# A nanobody against a ferredoxin from Alteromonadaceae

A tyrosine wedged in sequence between an aspartate and a glutamate marks one face of this ferredoxin, a small iron–sulfur electron carrier. Around it lie short strands, a loop and a helix. The structures and outcomes described here all come from calculations on the modelled interface, not from experiment.

Target sequence: MIYRINIDGKSFNCPEGQTVLIAMTRTGNTFLPVGCCSGGCGVCKVIVLKGDYETKVMSRAKVSIEEEAKGIALACRILPASDLTICRVKA

Starting nanobody: DVQLVESGGGLVQAGGSLRVSCAASGRTSIIYAIGWFRQAPGKEREFVAAINLAGGDTYYADSVKGRFTISRDSAKNTVYLQMNSLKPEDTAVYYCAARTGGGFNLRRFAEKAKYWGQGTQVTVSS

Backbone model:
Amino acid sequence: MIYRINIDGKSFNCPEGQTVLIAMTRTGNTFLPVGCCSGGCGVCKVIVLKGDYETKVMSRAKVSIEEEAKGIALACRILPASDLTICRVKA
Amino acid sequence: DVQLVESGGGLVQAGGSLRVSCAASGRTSIIYAIGWFRQAPGKEREFVAAINLAGGDTYYADSVKGRFTISRDSAKNTVYLQMNSLKPEDTAVYYCAARTGGGFNLRRFAEKAKYWGQGTQVTVSS
Repeated sequence: MIYRINIDGKSFNCPEGQTVLIAMTRTGNTFLPVGCCSGGCGVCKVIVLKGDYETKVMSRAKVSIEEEAKGIALACRILPASDLTICRVKA
Repeated sequence: DVQLVESGGGLVQAGGSLRVSCAASGRTSIIYAIGWFRQAPGKEREFVAAINLAGGDTYYADSVKGRFTISRDSAKNTVYLQMNSLKPEDTAVYYCAARTGGGFNLRRFAEKAKYWGQGTQVTVSS
């Protein structure tokens, strides 16, 4: 499965099993800053507005449980399960 | 520490309508999504509908699409399932379930849901 990811009105393809951040960088896009890619640094913080996904483990210092319930996540930890619409969250 | 309570079940004639409710209480700020499931006697529990509370996206099983509508009232922490054009095959106990944590994967919703209601009986007579 290949999903369409839209970040702030700009889009790229993300194959199933690949995180949003890695797919962005592999398609040559720079819509989000790239940090540690392991869920600890928080630089890829986004809010998922539409679509299905799962997350890999994220630091609760960077994304609280309450924030995650609102759709906030780290793009380096997002695994899409549908097309996604995403917006960048200011640090 | 989330509690879910279903209500609104009952007996209705085929072709009729019924609305069931799932009221959430406790630490509701951690609920990411609420889904409805149903189980008829002697059958496996099956997915009916779900709503992502952050974005409002809705999802339906093919067997109910076009007849059932899931919605929410965030002021009351309540999710509704409006069931129209009911058929005897819709007879079941309807359960609501809540998933905490981010990420919504419909295929694994029941596996990942931590909180379940007690169920409300819906019976559709022919």

Residues are numbered sequentially along each chain, without an antibody numbering scheme. Each candidate carries one or more swaps in the nanobody and is compared with the incumbent, the best design so far. The starting nanobody has no reliably predicted position on the target.

## The three binding loops

The first candidate, I30G in CDR1, comes out behind in the prediction. Glycine removes a branched side chain and loosens the loop, but neither version docks convincingly, so contacts cannot explain the difference.

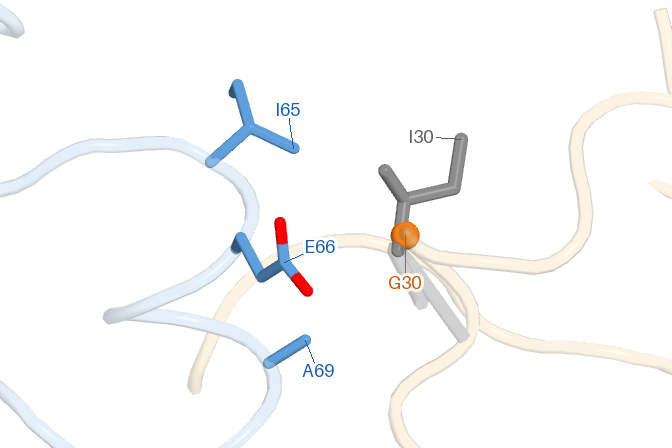
I30G near target I65, E66 and A69, with the old side chain in gray, the new in orange and target residues in blue. These views use one predicted model apiece and draw its polar contacts as dashes; a bond that most other predictions lack is treated as absent in the text.

Combining R27Y in CDR1 with G101V and G103V in CDR3 is disfavored by the calculation. The valines should stiffen CDR3, but the placement remains uncertain and no swap can be singled out.

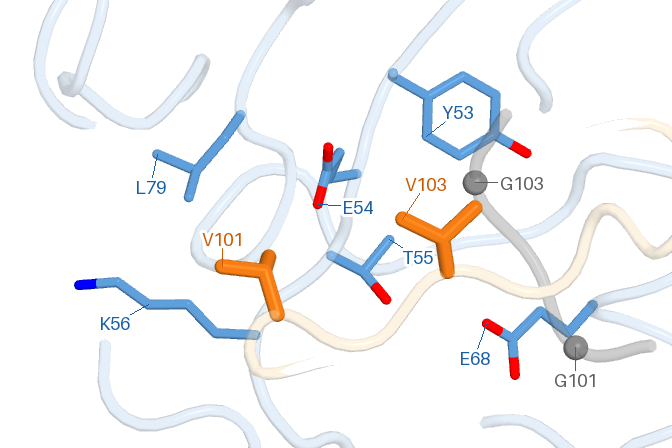
G101V and G103V near target Y53, E54, T55 and E68.

I30H, D57E and F104E, one swap in each loop, are together expected to reduce affinity. The candidate is more acidic and still finds no definite site.

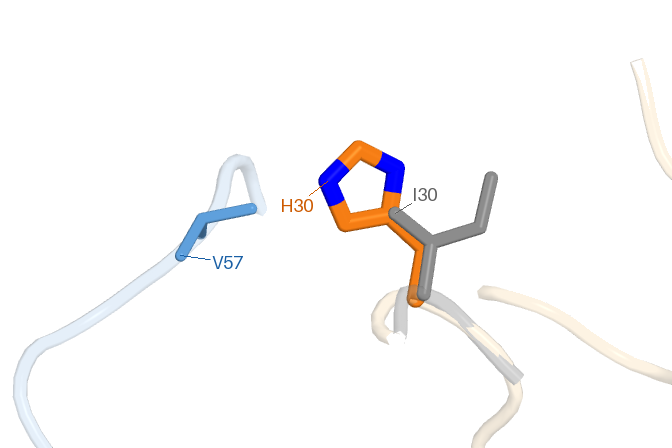
I30H near target V57, with the old binder laid onto the new pose.

F104S alone leaves the prediction about level. With neither version reliably docked, this says little about the value of an aromatic ring here. The starting sequence remains the incumbent.

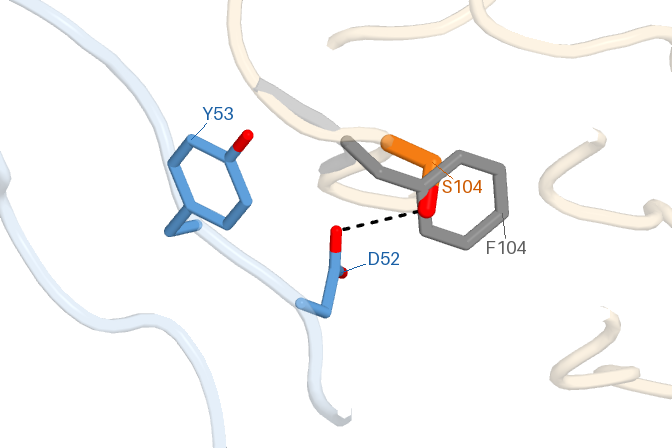
F104S beside target D52 and Y53.

## CDR2 and the strand around target L49

The candidate with I30G, N52R and G55F is expected to be a stronger binder and becomes the incumbent. A defined complex now appears. Binder F55 rests against target I47, L49 and K70, whose aliphatic carbons suit a phenyl ring, while binder R52 hydrogen-bonds to the backbone of target L49. Binder G30 only grazes target I65 and A69. The CDR2 swaps seem the likelier source of the gain, although neither is tested alone.

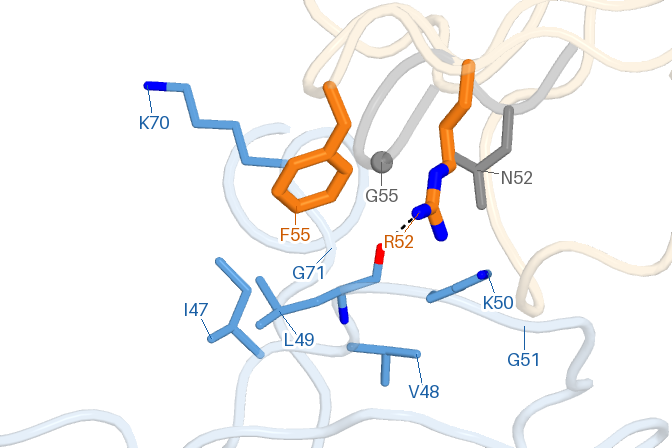
G55F and N52R beside target I47, V48, L49 and K70.

F55E is predicted to be damaging. The ring's contacts disappear, along with any dependable placement of the nanobody. A carboxylate is presumably a poor partner for target I47 and L49, even with a lysine nearby.

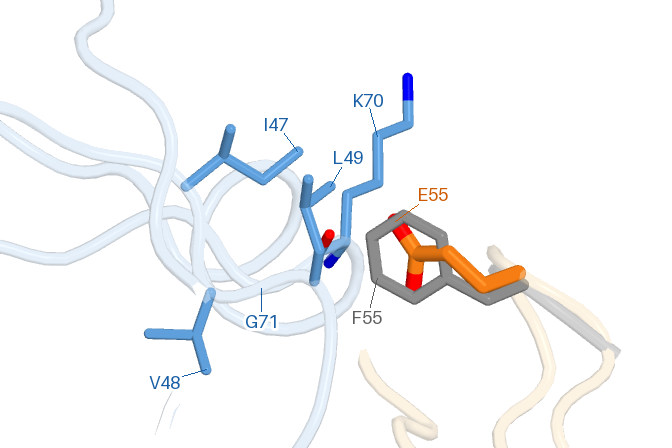
F55E beside target I47, L49 and K70.

## CDR3 and the strand around target Y53

G103A falls far behind the incumbent in the prediction. Binder G103 lies lightly against target Y53, E54, T55 and E68, and adding just a methyl group leaves the complex undefined. Either there is no room for a side chain, or the loop needs a backbone shape that only glycine adopts easily.

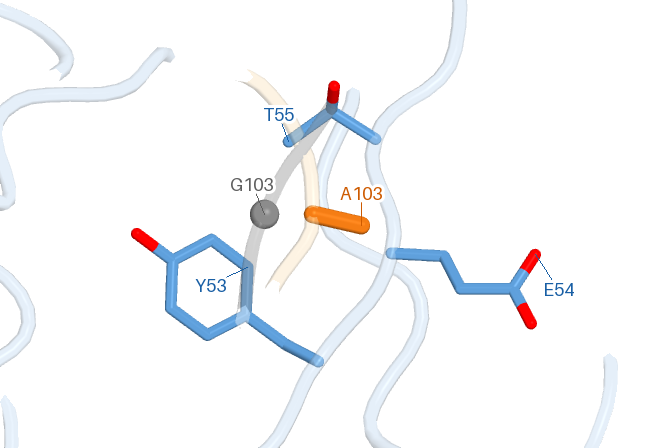
G103A beside target Y53, E54 and T55.

Pairing F104R with N105H is expected to give a weaker binder. In the incumbent, the backbone of binder F104 hydrogen-bonds to that of target Y53, and binder N105 bonds to target E54. The candidate has no settled binding mode, so an added positive charge near these acidic residues is apparently not enough. Either swap could be responsible.

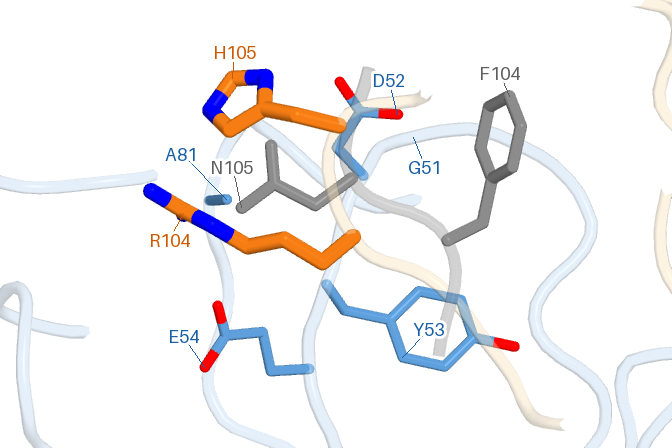
F104R and N105H beside target D52, Y53 and E54.

F104W is favored by the calculation and is carried forward. Tryptophan keeps the backbone bond to target Y53 and also nestles against that residue, probably because the indole offers a broader surface. This appears to outweigh losses elsewhere: binder Y32 gives up its hydrogen bond to target Y53 and its contact with target G71, and binder N105 releases target E54.

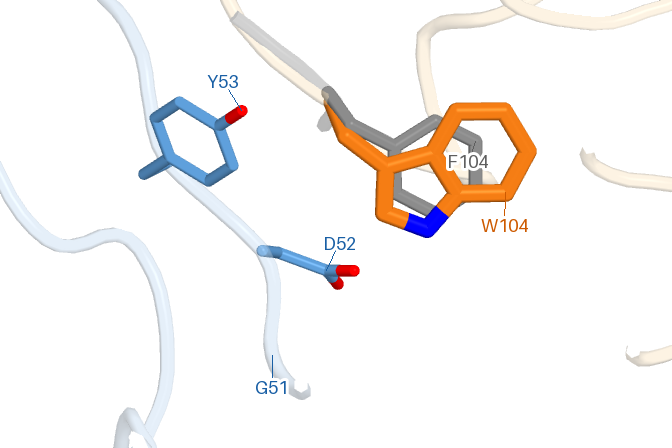
F104W beside target G51, D52 and Y53.

G103I with R108N is expected to reduce affinity sharply. The model no longer places the nanobody with any certainty. The candidate removes the arginine that forms a salt bridge with target E54 and puts a branched side chain where even alanine is disfavored. Losing the glycine may suffice, so the worth of the salt bridge remains open.

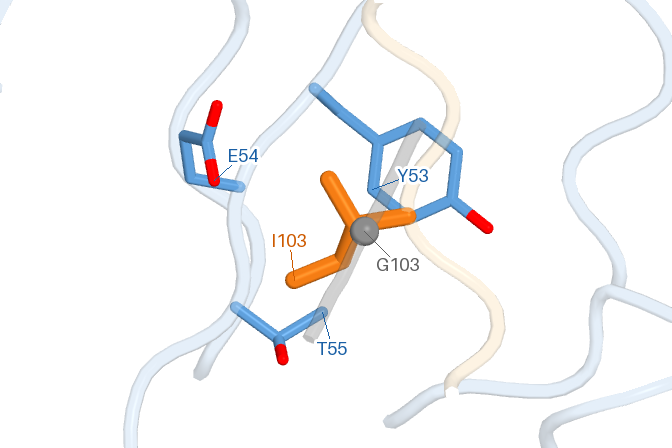
G103I beside target Y53, E54 and T55, with the variant laid onto the earlier design's pose.

## The target helix and neighboring strands

Y32L in CDR1 with L106P in CDR3 comes out ahead in the prediction, giving a new incumbent. Where the tyrosine leans on target A69, binder L32 fits against both target E68 and A69. Binder P106 sits against target D52, which the leucine only brushes, and proline may also steady the loop.

Neighboring contacts shift too. Binder R52 gains a hydrogen bond to the backbone of target V48, and binder W104 now touches and hydrogen-bonds to target D52. Meanwhile binder F55 leaves target K70 and G71, and binder N105 leaves target D52. The gain belongs to the pair of swaps.

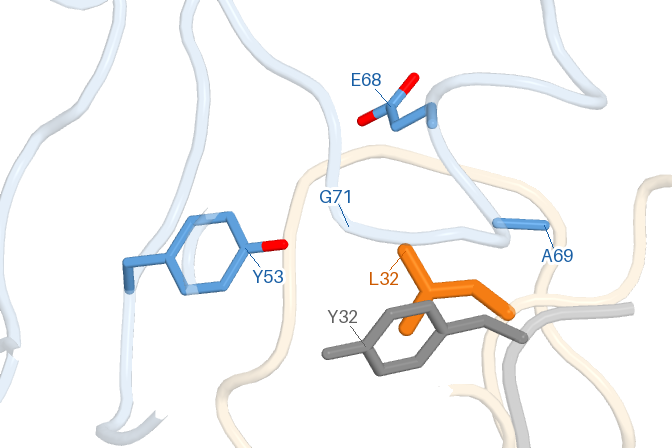
Y32L beside target Y53, E68, A69 and G71.

The calculation strongly disfavors I31F with F55I. At binder position 31, either side chain merely skims target A69. Binder I55, however, loses target I47 and hardly reaches L49, and binder L32 slips off target E68. Hydrophobicity alone seems insufficient at position 55, though I31F may share the blame.

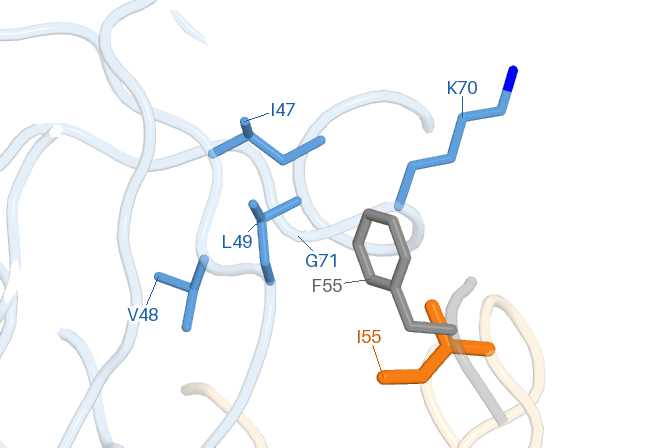
F55I beside target I47, L49 and K70.

F55T with G102F is expected to be a much weaker binder. Threonine, like isoleucine, retains only a faint contact with target L49. Binder F102 gains contacts with target T55, M58, V63 and E68 and keeps the hydrogen bond from its backbone to E68, but loses the glycine's backbone pairing with target T55. The added surface apparently cannot repay these losses, whose separate costs are unknown.

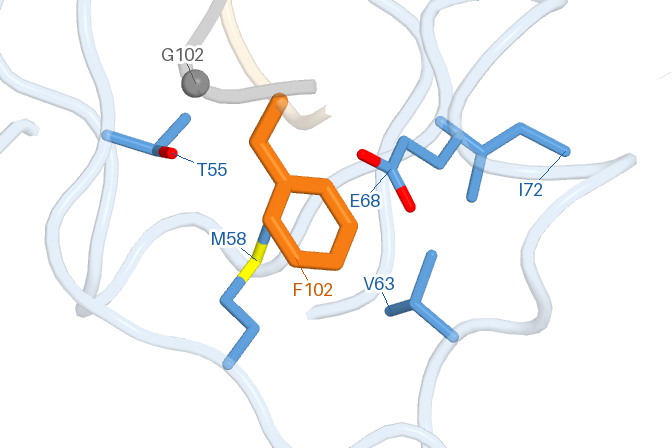
G102F among target T55, M58, V63 and E68.

Combining I31S with the reversion L32Y is predicted to be severely damaging. Binder I31 only grazes target A69 and binder L32 lies against target E68 and A69, yet replacing both unsettles the whole complex. Earlier incumbents dock with tyrosine at 32, so the cause may be the loss of I31, perhaps a support for the loop, or a poor fit of tyrosine in the adjusted interface.

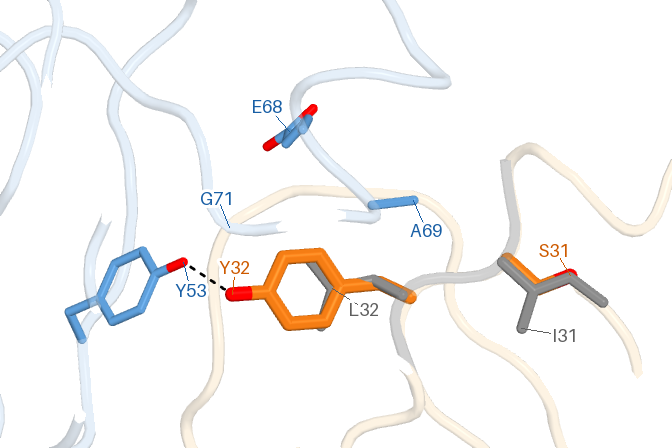
L32Y and I31S near target Y53, E68, A69 and G71.

S29A is predicted to be tolerated, with no real change, and the incumbent stays. Serine and alanine both make only glancing contact with target E66 and A69, suggesting that the hydroxyl contributes little here.

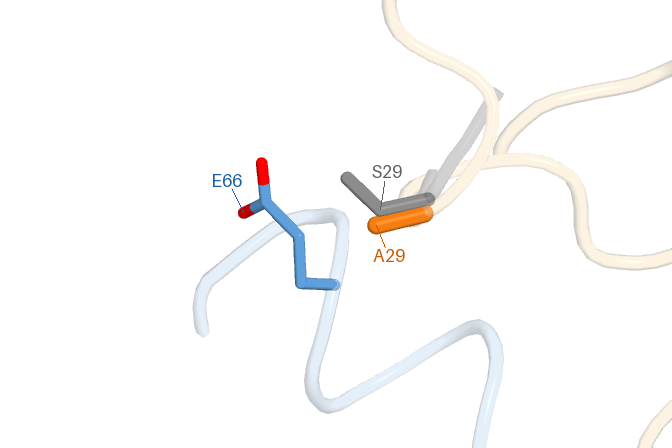
S29A beside target E66.

## The loop at target G51 and D52

D57E in CDR2 with F109M in CDR3 is expected to enhance affinity, and both swaps are kept. Binder D57 hardly reaches target L49, K50 and G51. Glutamate, one methylene longer, lies along target K50 and hydrogen-bonds to the backbone of G51, although it also approaches the like charge of target D52.

Elsewhere, binder R99 gains a salt bridge with target E54, while binder P106 leaves target D52 and binder R107 loses its bond to the backbone of target A81. Neither residue at binder position 109 touches the target steadily. The glutamate's reach is thus the simpler explanation, but an indirect effect of F109M remains possible.

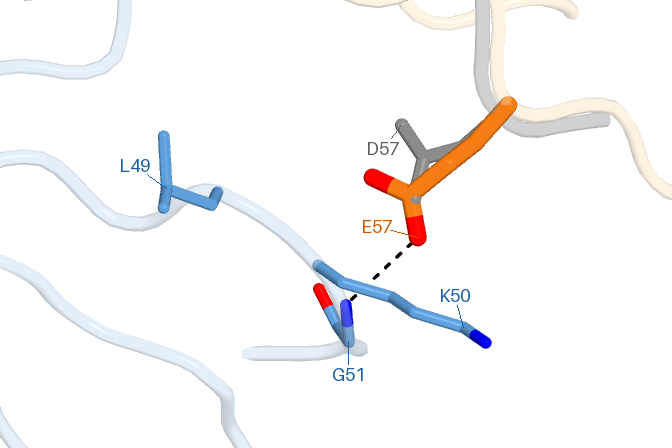
D57E beside target L49, K50 and G51.

## What the target asks of a binder

The best design overall carries I30G, Y32L, N52R, G55F, D57E, F104W, L106P and F109M. It comes out far ahead of the start in the prediction, with a confidently modelled interface.

Final nanobody: DVQLVESGGGLVQAGGSLRVSCAASGRTSGILAIGWFRQAPGKEREFVAAIRLAFGETYYADSVKGRFTISRDSAKNTVYLQMNSLKPEDTAVYYCAARTGGGWNPRRMAEKAKYWGQGTQVTVSS

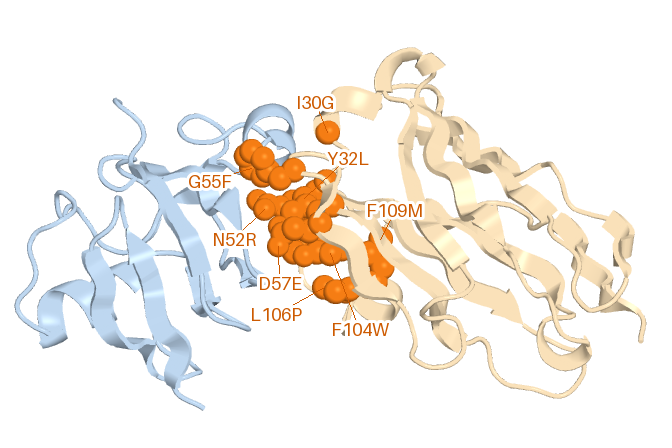
The whole complex, with the target in pale blue, the binder in pale orange and side chains that differ from the start as orange spheres.

The predictions favor aromatic side chains at two binder positions: phenylalanine at 55, across target I47 and L49, and tryptophan at 104, against target D52 and Y53. They also favor a CDR3 that lies close along the target strand, with binder G102 and W104 pairing backbone to backbone with target T55 and Y53, and a glycine between them.

Around these anchors, the favored design uses long polar side chains, binder R52 and E57, to reach the backbone of target V48, L49 and G51. Binder R107 and R99 form salt bridges with target D52 and E54, and binder N105 also bonds to E54. At the helix, binder L32 covers target E68 and A69, and binder A54 meets target K70. Binder S29 bonds to target E66 in the final model, though it seems dispensable when tested earlier.

The clearest things to avoid, according to the calculations, are a side chain at binder position 103 and an acid at 55. On less direct evidence from combined swaps, they also discourage smaller branched residues at 55, bulk at 102, charge at 104 and replacing I31.